The target was a DUF1492 domain-containing protein from Tetragenococcus, possibly a single domain of a longer chain. Its site lay mostly along helices, where hydrophobic side chains were interspersed with charged and polar ones.

Target sequence: MDARKYLEQVRHIDEEIQSRMEEQESLKASLVSSPQISEDSVTSSPKGHYDDKFVKIVEYSQDIDERVDKLFALKHEISSAIDSVDDRLYRLILRERYINIKNWEQIEDQLNYSHRQIIRLHGEALESFRKVYNMAQNGT

Starting minibinder, 92 residues: MSEIKKIVEKFIDNIDKSIENAKSRFKFKSDREEYKKYVKKSLENYKEIIKLILKHLKEGELKKLLDIAREAFIPFLKRYFDDEDFEEFEKI

In silico complex, binder last:
């Protein structure tokens, strides 16, 4: 796995968590606000339909909880890998970008740098990380 | 209800204790706060699912779906409740 993809894992699993939460909320809303489709009250199908939605809502919760565990395991692992970068400012930029998932405007405001400076510093930080990361991969 | 508030406060306390016991995993304040936010959201989600069951299902089917929900959440709940607190939380 290349260094950039390694660093981006936190954002990807965070997006998966948010997507599943949104899908689960949609299913919950369909149970609360759904008028009974009572023209089909002939069968137990409407009843089985609620059971299926409910089971799915529960399954989303299990998946979300499991992915949250993975998220924080990844944050810990990747934070430890970032700690191998010698430059303190580079470590800070990498952590804010890839662990805390801040956009460039947020990082610029926090660190009091121009956009141009942050893009340059990030490029340097990423290159510093890539060297350490590639050595660790080649060493095994 | 004040009983719910006391149980939730104890739950939050147990989150803080769990984080304290795993300091190497959570050395950054931002990670601890984000994790605590997710754990609180998961508990709220569990209570909401239980409320949906109670609101929309008849008694015979209710037990089956309650058991499914409880079994799905047991690994999460056991991280942060001892058995006594869990029993009290379930009564609410």
């Amino acid at each position: 796995m290349d260094a950039r993809k390694y660093l981006e894992q936190v954002r990807h699993i965070d997006e998966e968590i948010q997507s599943r939460m949104e899908e689960q909320e949609s299913l919950k809303a369909s149970l609360v606000s759904s008028p009974q489709i009572s023209e089909d009250s002939v069968t137990s199908s409407p009843k089985g339909h609620y059971d299926d939605k409910f089971v799915k809502i529960v399954e989303y919760s299990q998946d979300i909880d499991e992915r949250v565990d993975k998220l924080f395991a990844l944050k810990h692992e990747i934070s430890s890998a970032i700690d191998s970068v010698d430059d303190r400012l580079y470590r800070l930029i990498l952590r804010e970008r890839y662990i805390n998932i801040k956009n460039w405007e947020q990082i610029e405001d926090q660190l009091n740098y121009s956009h141009r400076q942050i893009i340059r510093l990030h490029g340097e930080a990423l290159e510093s990380f890539r060297k350490v990361y590639n050595m660790a991969q080649n060493g095994t | 209800m004040s009983e719910i508030k006391k149980i939730v406060e104890k739950f939050i306390d147990n989150i803080d204790k769990s984080i304290e016991n795993a300091k190497s995993r959570f050395k950054f304040k931002s990670d601890r706060e984000e994790y605590k936010k997710y754990v609180k959201k998961s508990l709220e989600n569990y209570k909401e699912i239980i409320k949906l069951i109670l609101k929309h299902l008849k008694e015979g089917e209710l037990k089956k779906l309650l058991d499914i929900a409880r079994e799905a959440f047991i690994p999460f709940l056991k991280r942060y409740f001892d058995d006594e607190d869990f029993e009290e939380f379930e009564k609410i």

All structures and binding effects described here were predicted, and none should be taken as an experimental result. Mutated residues belong to the binder, and their contact partners to the target.

Mutant 1 changed tyrosine 46 to lysine, leucine 65 to isoleucine and arginine 79 to lysine. Tyr46 had lacked a steady partner, Leu65 had touched Phe54, and Arg79 had paired with Asp69. The modelled interface improved, and all three mutations were carried forward. Lys46 formed a hydrogen bond with Ser61 and a salt bridge with Asp65, Ile65 added contact with Asp51, and Lys79 retained Asp69. The new charge pair plausibly helped, although it was not tested alone.

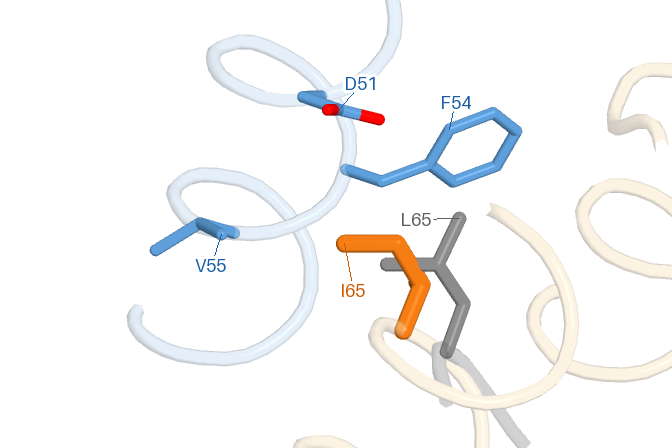
Leucine 65 (gray) to isoleucine (orange), with target Asp51, Phe54 and Val55 (blue). Each close-up shows one of several predicted models, with close polar atoms joined by dashes; the text goes by what most predictions agree on, which may be fewer bonds.

Mutant 2, built on mutant 1, changed leucine 52 to tyrosine and alanine 69 to valine. Leu52, in helix 2, had rested against Lys28, Leu31 and Phe54, while Ala69 had grazed Val58. The modelled interface deteriorated. Tyr52 hydrogen-bonded to the Leu31 backbone but left Lys28, suggesting that the ring fitted less well than leucine.

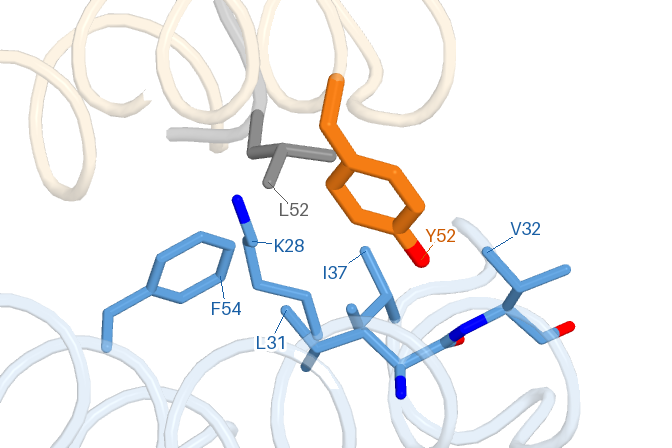
Leucine 52 to tyrosine, with target Lys28, Leu31 and Phe54.

Mutant 3 combined leucine 57 to glutamate, isoleucine 68 to valine and phenylalanine 73 to alanine. Loop residue Leu57 had contacted Tyr50 and Phe54, Ile68 had brushed Val55 and Val58, and Phe73 had touched Val58. The modelled interface deteriorated sharply. The binder shifted and none of the replacements held a contact, probably reflecting lost hydrophobic surface.

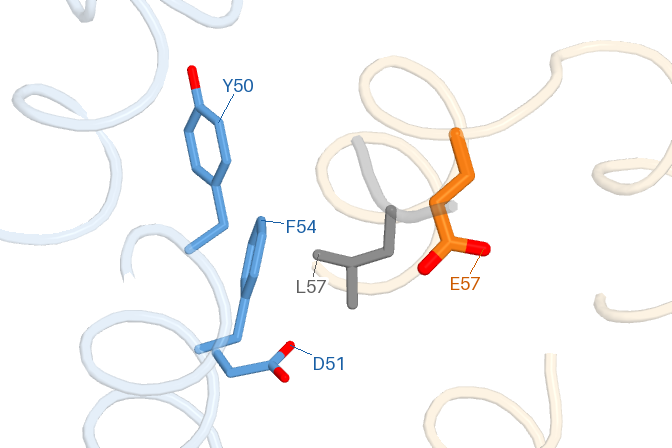
Leucine 57 to glutamate, with target Tyr50, Asp51 and Phe54.

Mutant 4 changed aspartate 31 to leucine and leucine 52 to phenylalanine. Asp31 had only skimmed the surface around Phe72 and Lys75, whereas Leu52 had met Lys28, Leu31 and Phe54. Here the modelled interface deteriorated. Both replacements gained contacts, but binder Tyr38 lost Asp14 and Met21, so local gains may have disturbed the fit elsewhere.

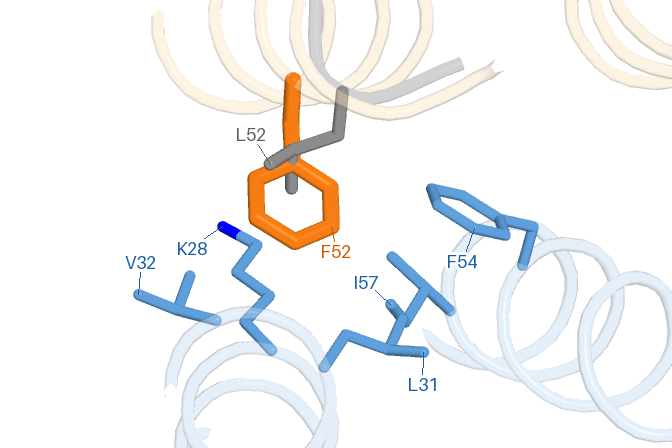
Leucine 52 to phenylalanine, with target Lys28, Leu31, Val32 and Phe54.

Mutant 5 converted lysine 46 to glutamate and lysine 79 to glycine. The lysines had formed salt bridges with Asp65 and Asp69, respectively. A large deterioration of the modelled interface followed. Both bridges vanished, Glu46 lay near Asp65 and the binder moved, consistent with this acidic stretch favoring positive partners.

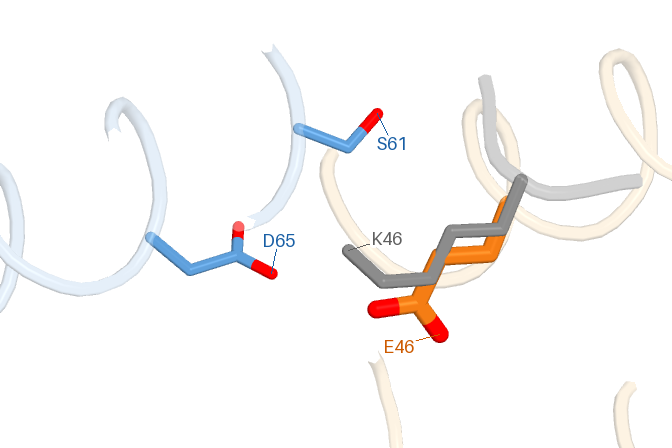
Lysine 46 to glutamate, with target Ser61 and Asp65.

Mutant 6 changed serine 42 to leucine, asparagine 45 to aspartate and histidine 56 to phenylalanine, all in helix 2. Ser42 had hydrogen-bonded to Asp65, and Asn45 to Gln24 and Lys28; His56 had touched Leu31, Tyr50 and Phe54. The modelled interface deteriorated severely. The binder could not be placed reliably, so disruption of those hydrogen bonds remained only a possible cause.

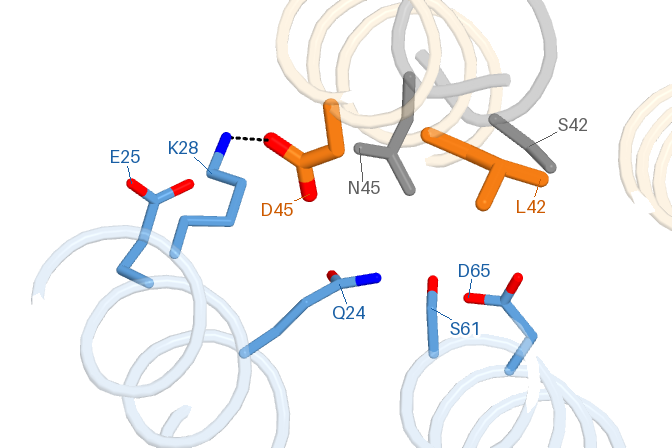
Asparagine 45 to aspartate and serine 42 to leucine, with target Gln24, Lys28 and Asp65.

Mutant 7 changed arginine 25 to methionine and phenylalanine 76 to alanine. Arg25 had grazed target His76, and binder Phe76 had lain against Asp65. The modelled interface deteriorated. Met25 found no partner, while Ala76 still reached Asp65. The cost may have been indirect, since binder Lys46 lost Ser61 and binder Leu57 lost Tyr50.

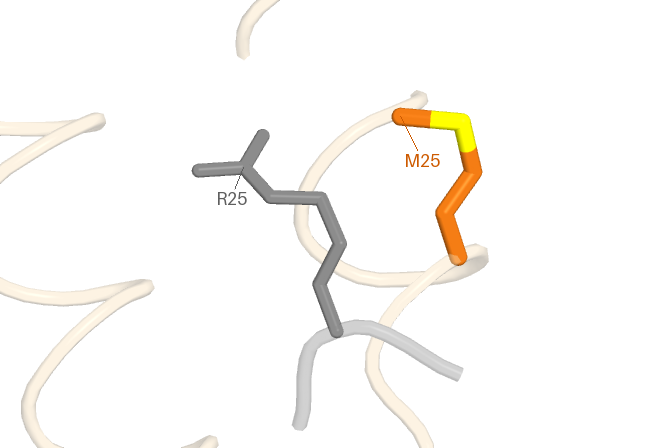
Arginine 25 to methionine, with the previous binder superimposed on the new pose.

Mutant 8 combined tyrosine 38 to alanine, asparagine 45 to aspartate and phenylalanine 76 to leucine. Tyr38, in helix 2, had hydrogen-bonded to Asp14 and Gln18 while contacting Met21, Val68 and Phe72. Asn45 had engaged Gln24 and Lys28, and Phe76 had met Asp65. The modelled interface deteriorated greatly. In the shifted complex, Ala38 retained only Phe72 and the other two replacements disengaged. Losing both aromatic packing and hydrogen bonds was the likely cause.

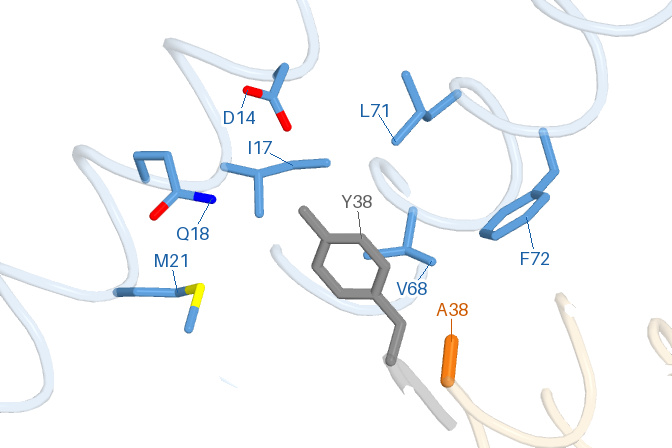
Tyrosine 38 to alanine, with target Asp14, Gln18, Met21, Val68 and Phe72.

Mutant 9 changed serine 24 to glycine and phenylalanine 73 to arginine. Ser24 had lightly touched His76, and Phe73, in helix 3, had leaned on Val58. Deterioration of the modelled interface was pronounced. The binder moved and neither replacement kept a contact, perhaps because charged arginine suited the nonpolar valine poorly.

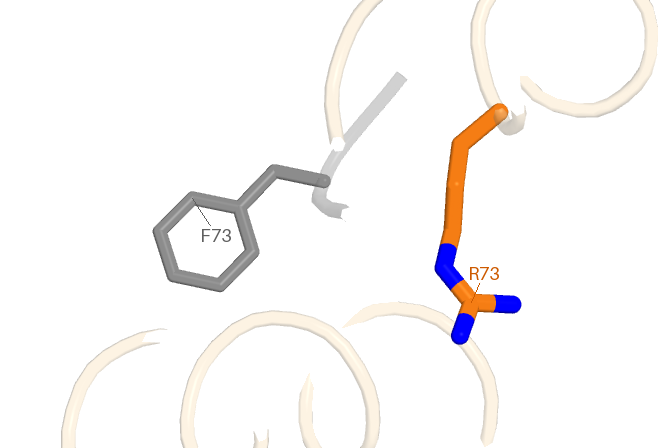
Phenylalanine 73 to arginine, with the previous binder overlaid on the new pose.

Mutant 10 changed aspartate 31 to glutamine and isoleucine 53 to tryptophan. Asp31 had made glancing contacts around Phe72, and Ile53 had rested on Phe54. The modelled interface deteriorated. Gln31 settled against Phe72 and Trp53 added Val58, but binder Glu48 lost its packing with Lys28. The bulky indole may have unsettled helix 2.

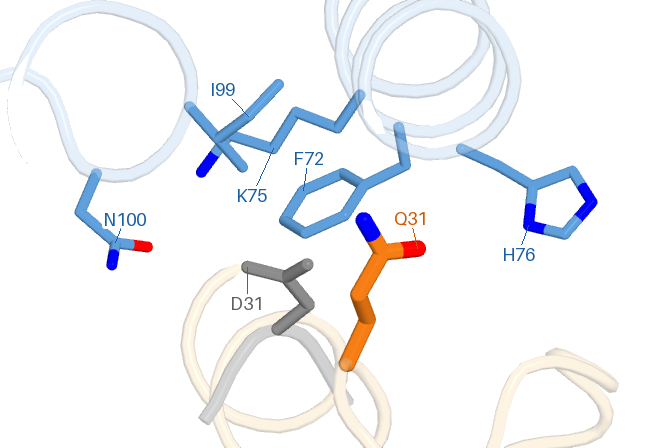
Aspartate 31 to glutamine, with target Phe72, Lys75 and His76.

Mutant 11 converted phenylalanine 26 to glutamine and lysine 64 to histidine. Loop residue Phe26 had contacted Phe72, and Lys64 had paired with Asp51. The modelled interface deteriorated markedly. Both contacts disappeared as the binder repositioned, and either the lost ring or the lost charge could have been responsible.

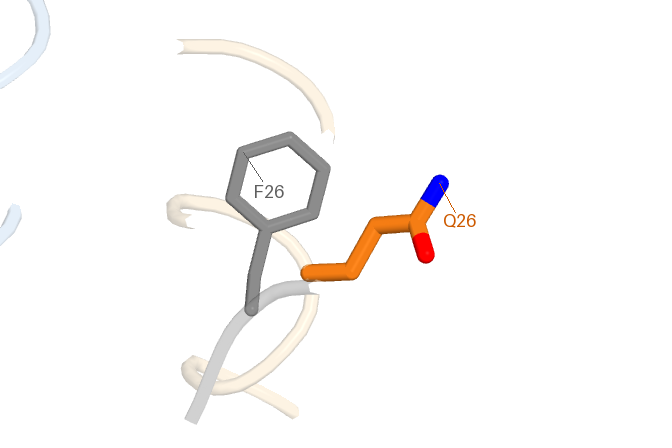
Phenylalanine 26 to glutamine, with the previous binder superimposed on the new pose.

Mutant 12 combined phenylalanine 26 to glycine, lysine 27 to proline and isoleucine 49 to alanine. Phe26 had touched Phe72, Lys27 had reached Ser79, Ser80 and Asp83, and Ile49 had met Ile57. The modelled interface deteriorated severely, and no dependable arrangement emerged. Reduced hydrophobic packing and an altered loop backbone were both plausible causes.

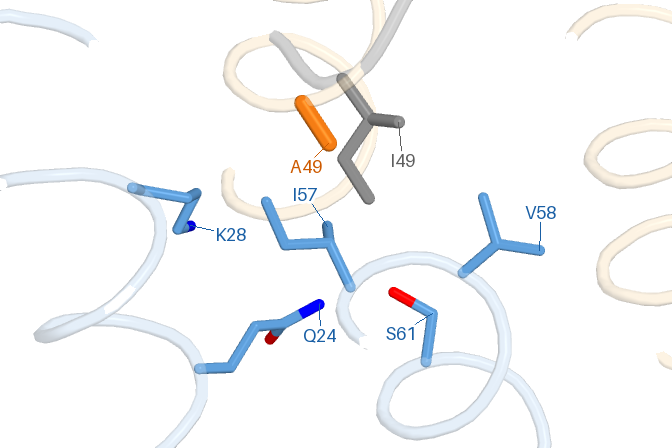
Isoleucine 49 to alanine, with target Ile57, Val58 and Ser61.

Mutant 13 changed phenylalanine 28 to glutamine, tyrosine 38 to histidine and isoleucine 49 to valine. Phe28 had lain against Arg95, Tyr38 had spanned the patch between Asp14 and Phe72, and Ile49 had touched Ile57. The modelled interface deteriorated. Gln28 disengaged, Val49 retained Ile57, and His38 kept only Val68 and Phe72, probably being too short to reproduce tyrosine's hydrogen bonds.

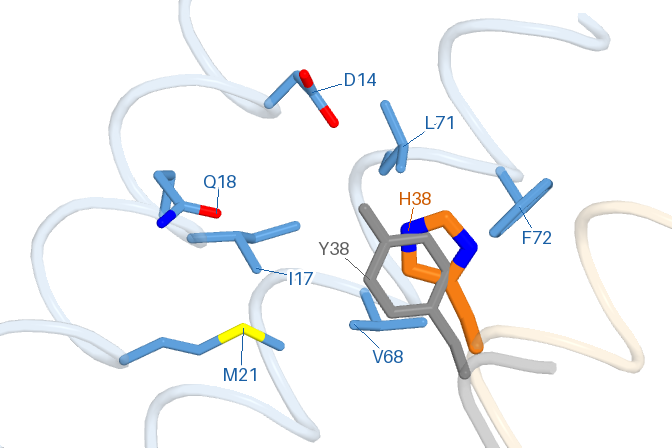
Tyrosine 38 to histidine, with target Asp14, Gln18, Val68 and Phe72.

Mutant 14 changed asparagine 45 to glutamate and leucine 52 to arginine. Asn45 had hydrogen-bonded to Gln24 and Lys28, and Leu52 had contacted Lys28, Leu31 and Phe54. A steep deterioration of the modelled interface resulted. The binder shifted, Glu45 lost both partners, and Arg52 bonded to the Lys28 backbone but left Leu31. Charge may have been unsuitable at either position.

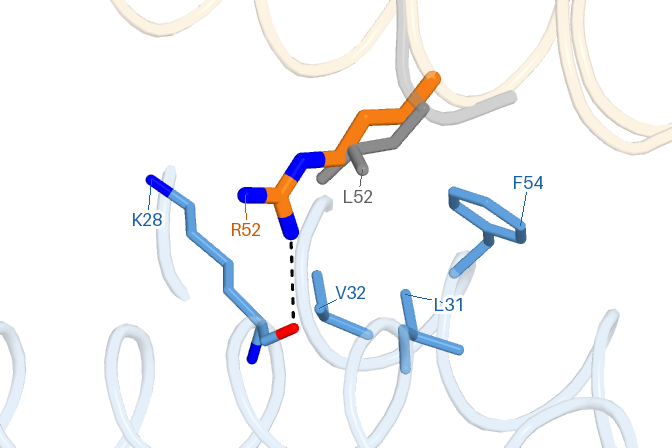
Leucine 52 to arginine, with target Lys28, Leu31 and Phe54.

Mutant 15 changed histidine 56 to phenylalanine and leucine 77 to methionine. His56 had sat among Leu31, Tyr50 and Phe54, while Leu77 had lacked steady target contact. The modelled interface improved, making this the best design so far. Phe56 kept the same neighbors, and Met77 remained unengaged. Elsewhere, binder Lys37 gained a salt bridge with Asp14, while binder Lys27 and Phe28 released Asp83 and Arg95. A less polar ring probably suited the hydrophobic cluster, though methionine may have contributed indirectly. Mutant 6 had also carried Phe56, pointing to its other mutations as the problem there.

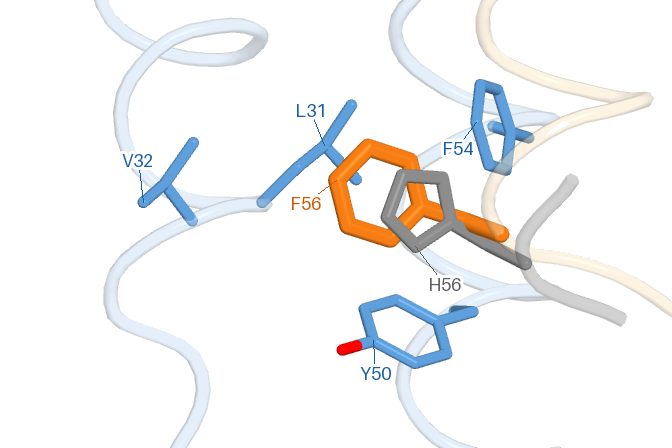
Histidine 56 to phenylalanine, with target Leu31, Tyr50 and Phe54.

Mutant 16, built on mutant 15, combined leucine 52 to glutamate, phenylalanine 56 to tryptophan and lysine 79 to histidine. Leu52 and Phe56 had shared Leu31 and Phe54, and Lys79 had paired with Asp69. The modelled interface deteriorated sharply. With the binder displaced, Glu52 kept only Phe54, Trp56 touched Ile37 and Phe54, and His79 lost Asp69. Charge or bulk in the hydrophobic cluster likely compounded the missing salt bridge.

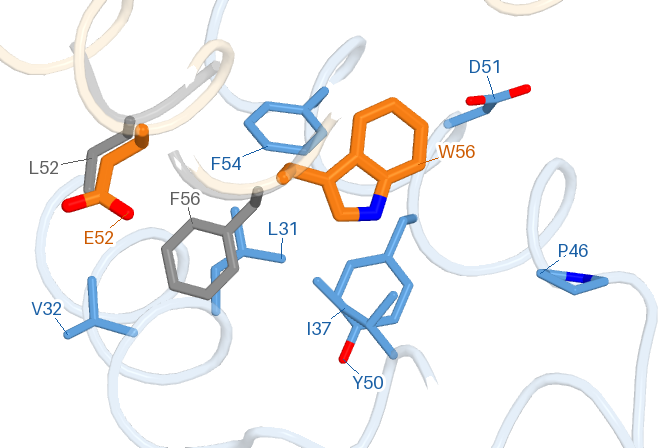
Phenylalanine 56 to tryptophan and leucine 52 to glutamate, with target Leu31, Ile37, Tyr50 and Phe54.

Mutant 17 changed glutamate 48 to asparagine, isoleucine 49 to leucine and lysine 79 to phenylalanine. Glu48 had paired with Lys28 despite nearby target Glu25, Ile49 had touched Ile57, and Lys79 had bridged to Asp69. The modelled interface deteriorated greatly. The binder moved, and Leu49 added Phe54 and Val58, but Asn48 and Phe79 disengaged. Extra packing apparently could not replace the salt bridges.

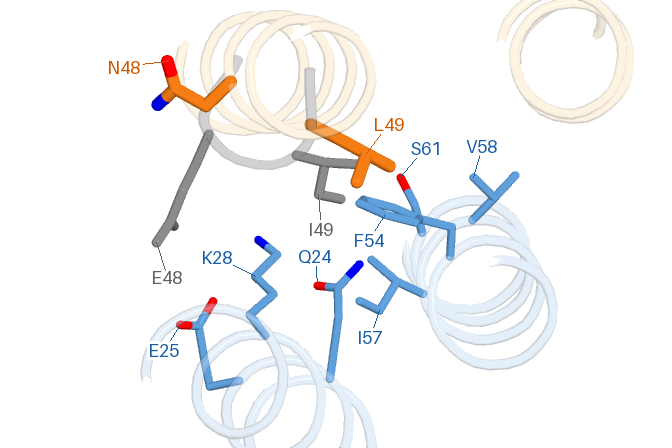
Isoleucine 49 to leucine and glutamate 48 to asparagine, with target Glu25, Lys28, Phe54 and Ile57.

Mutant 15 was the best design overall, with a modelled interface greatly improved over the start. It carried tyrosine 46 to lysine, histidine 56 to phenylalanine, leucine 65 to isoleucine, leucine 77 to methionine and arginine 79 to lysine.

Final sequence: MSEIKKIVEKFIDNIDKSIENAKSRFKFKSDREEYKKYVKKSLENKKEIIKLILKFLKEGELKKILDIAREAFIPFMKKYFDDEDFEEFEKI

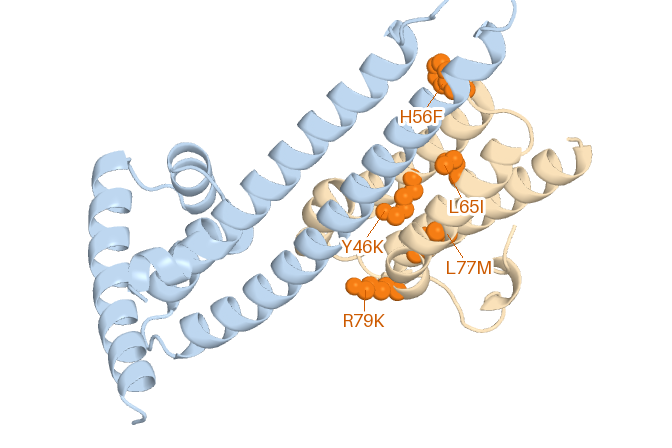
The final complex, with the target pale blue, the binder pale orange and side chains differing from the start as orange spheres.

Because mutations came in groups, individual preferences remained inferences. The predictions favored hydrophobic binder residues Leu52, Ile53, Phe56, Leu57 and Ile65 around target Phe54, supported by binder Ile49 and Phe73. Around target Phe72 they favored aromatic binder residues Phe26 and Tyr38, the latter also hydrogen-bonding to target Asp14. The preferred polar contacts joined binder Lys46 and Lys79 to target Asp65 and Asp69, binder Glu48 to target Lys28, and neutral binder Asn45 to target Gln24 and Lys28. The predictions disfavored designs with acids at binder positions 45 or 46, charges at 52, 57 or 73, larger rings at 52, 53 or 56, smaller side chains at 26, 38 or 49, or no positive charge at 79.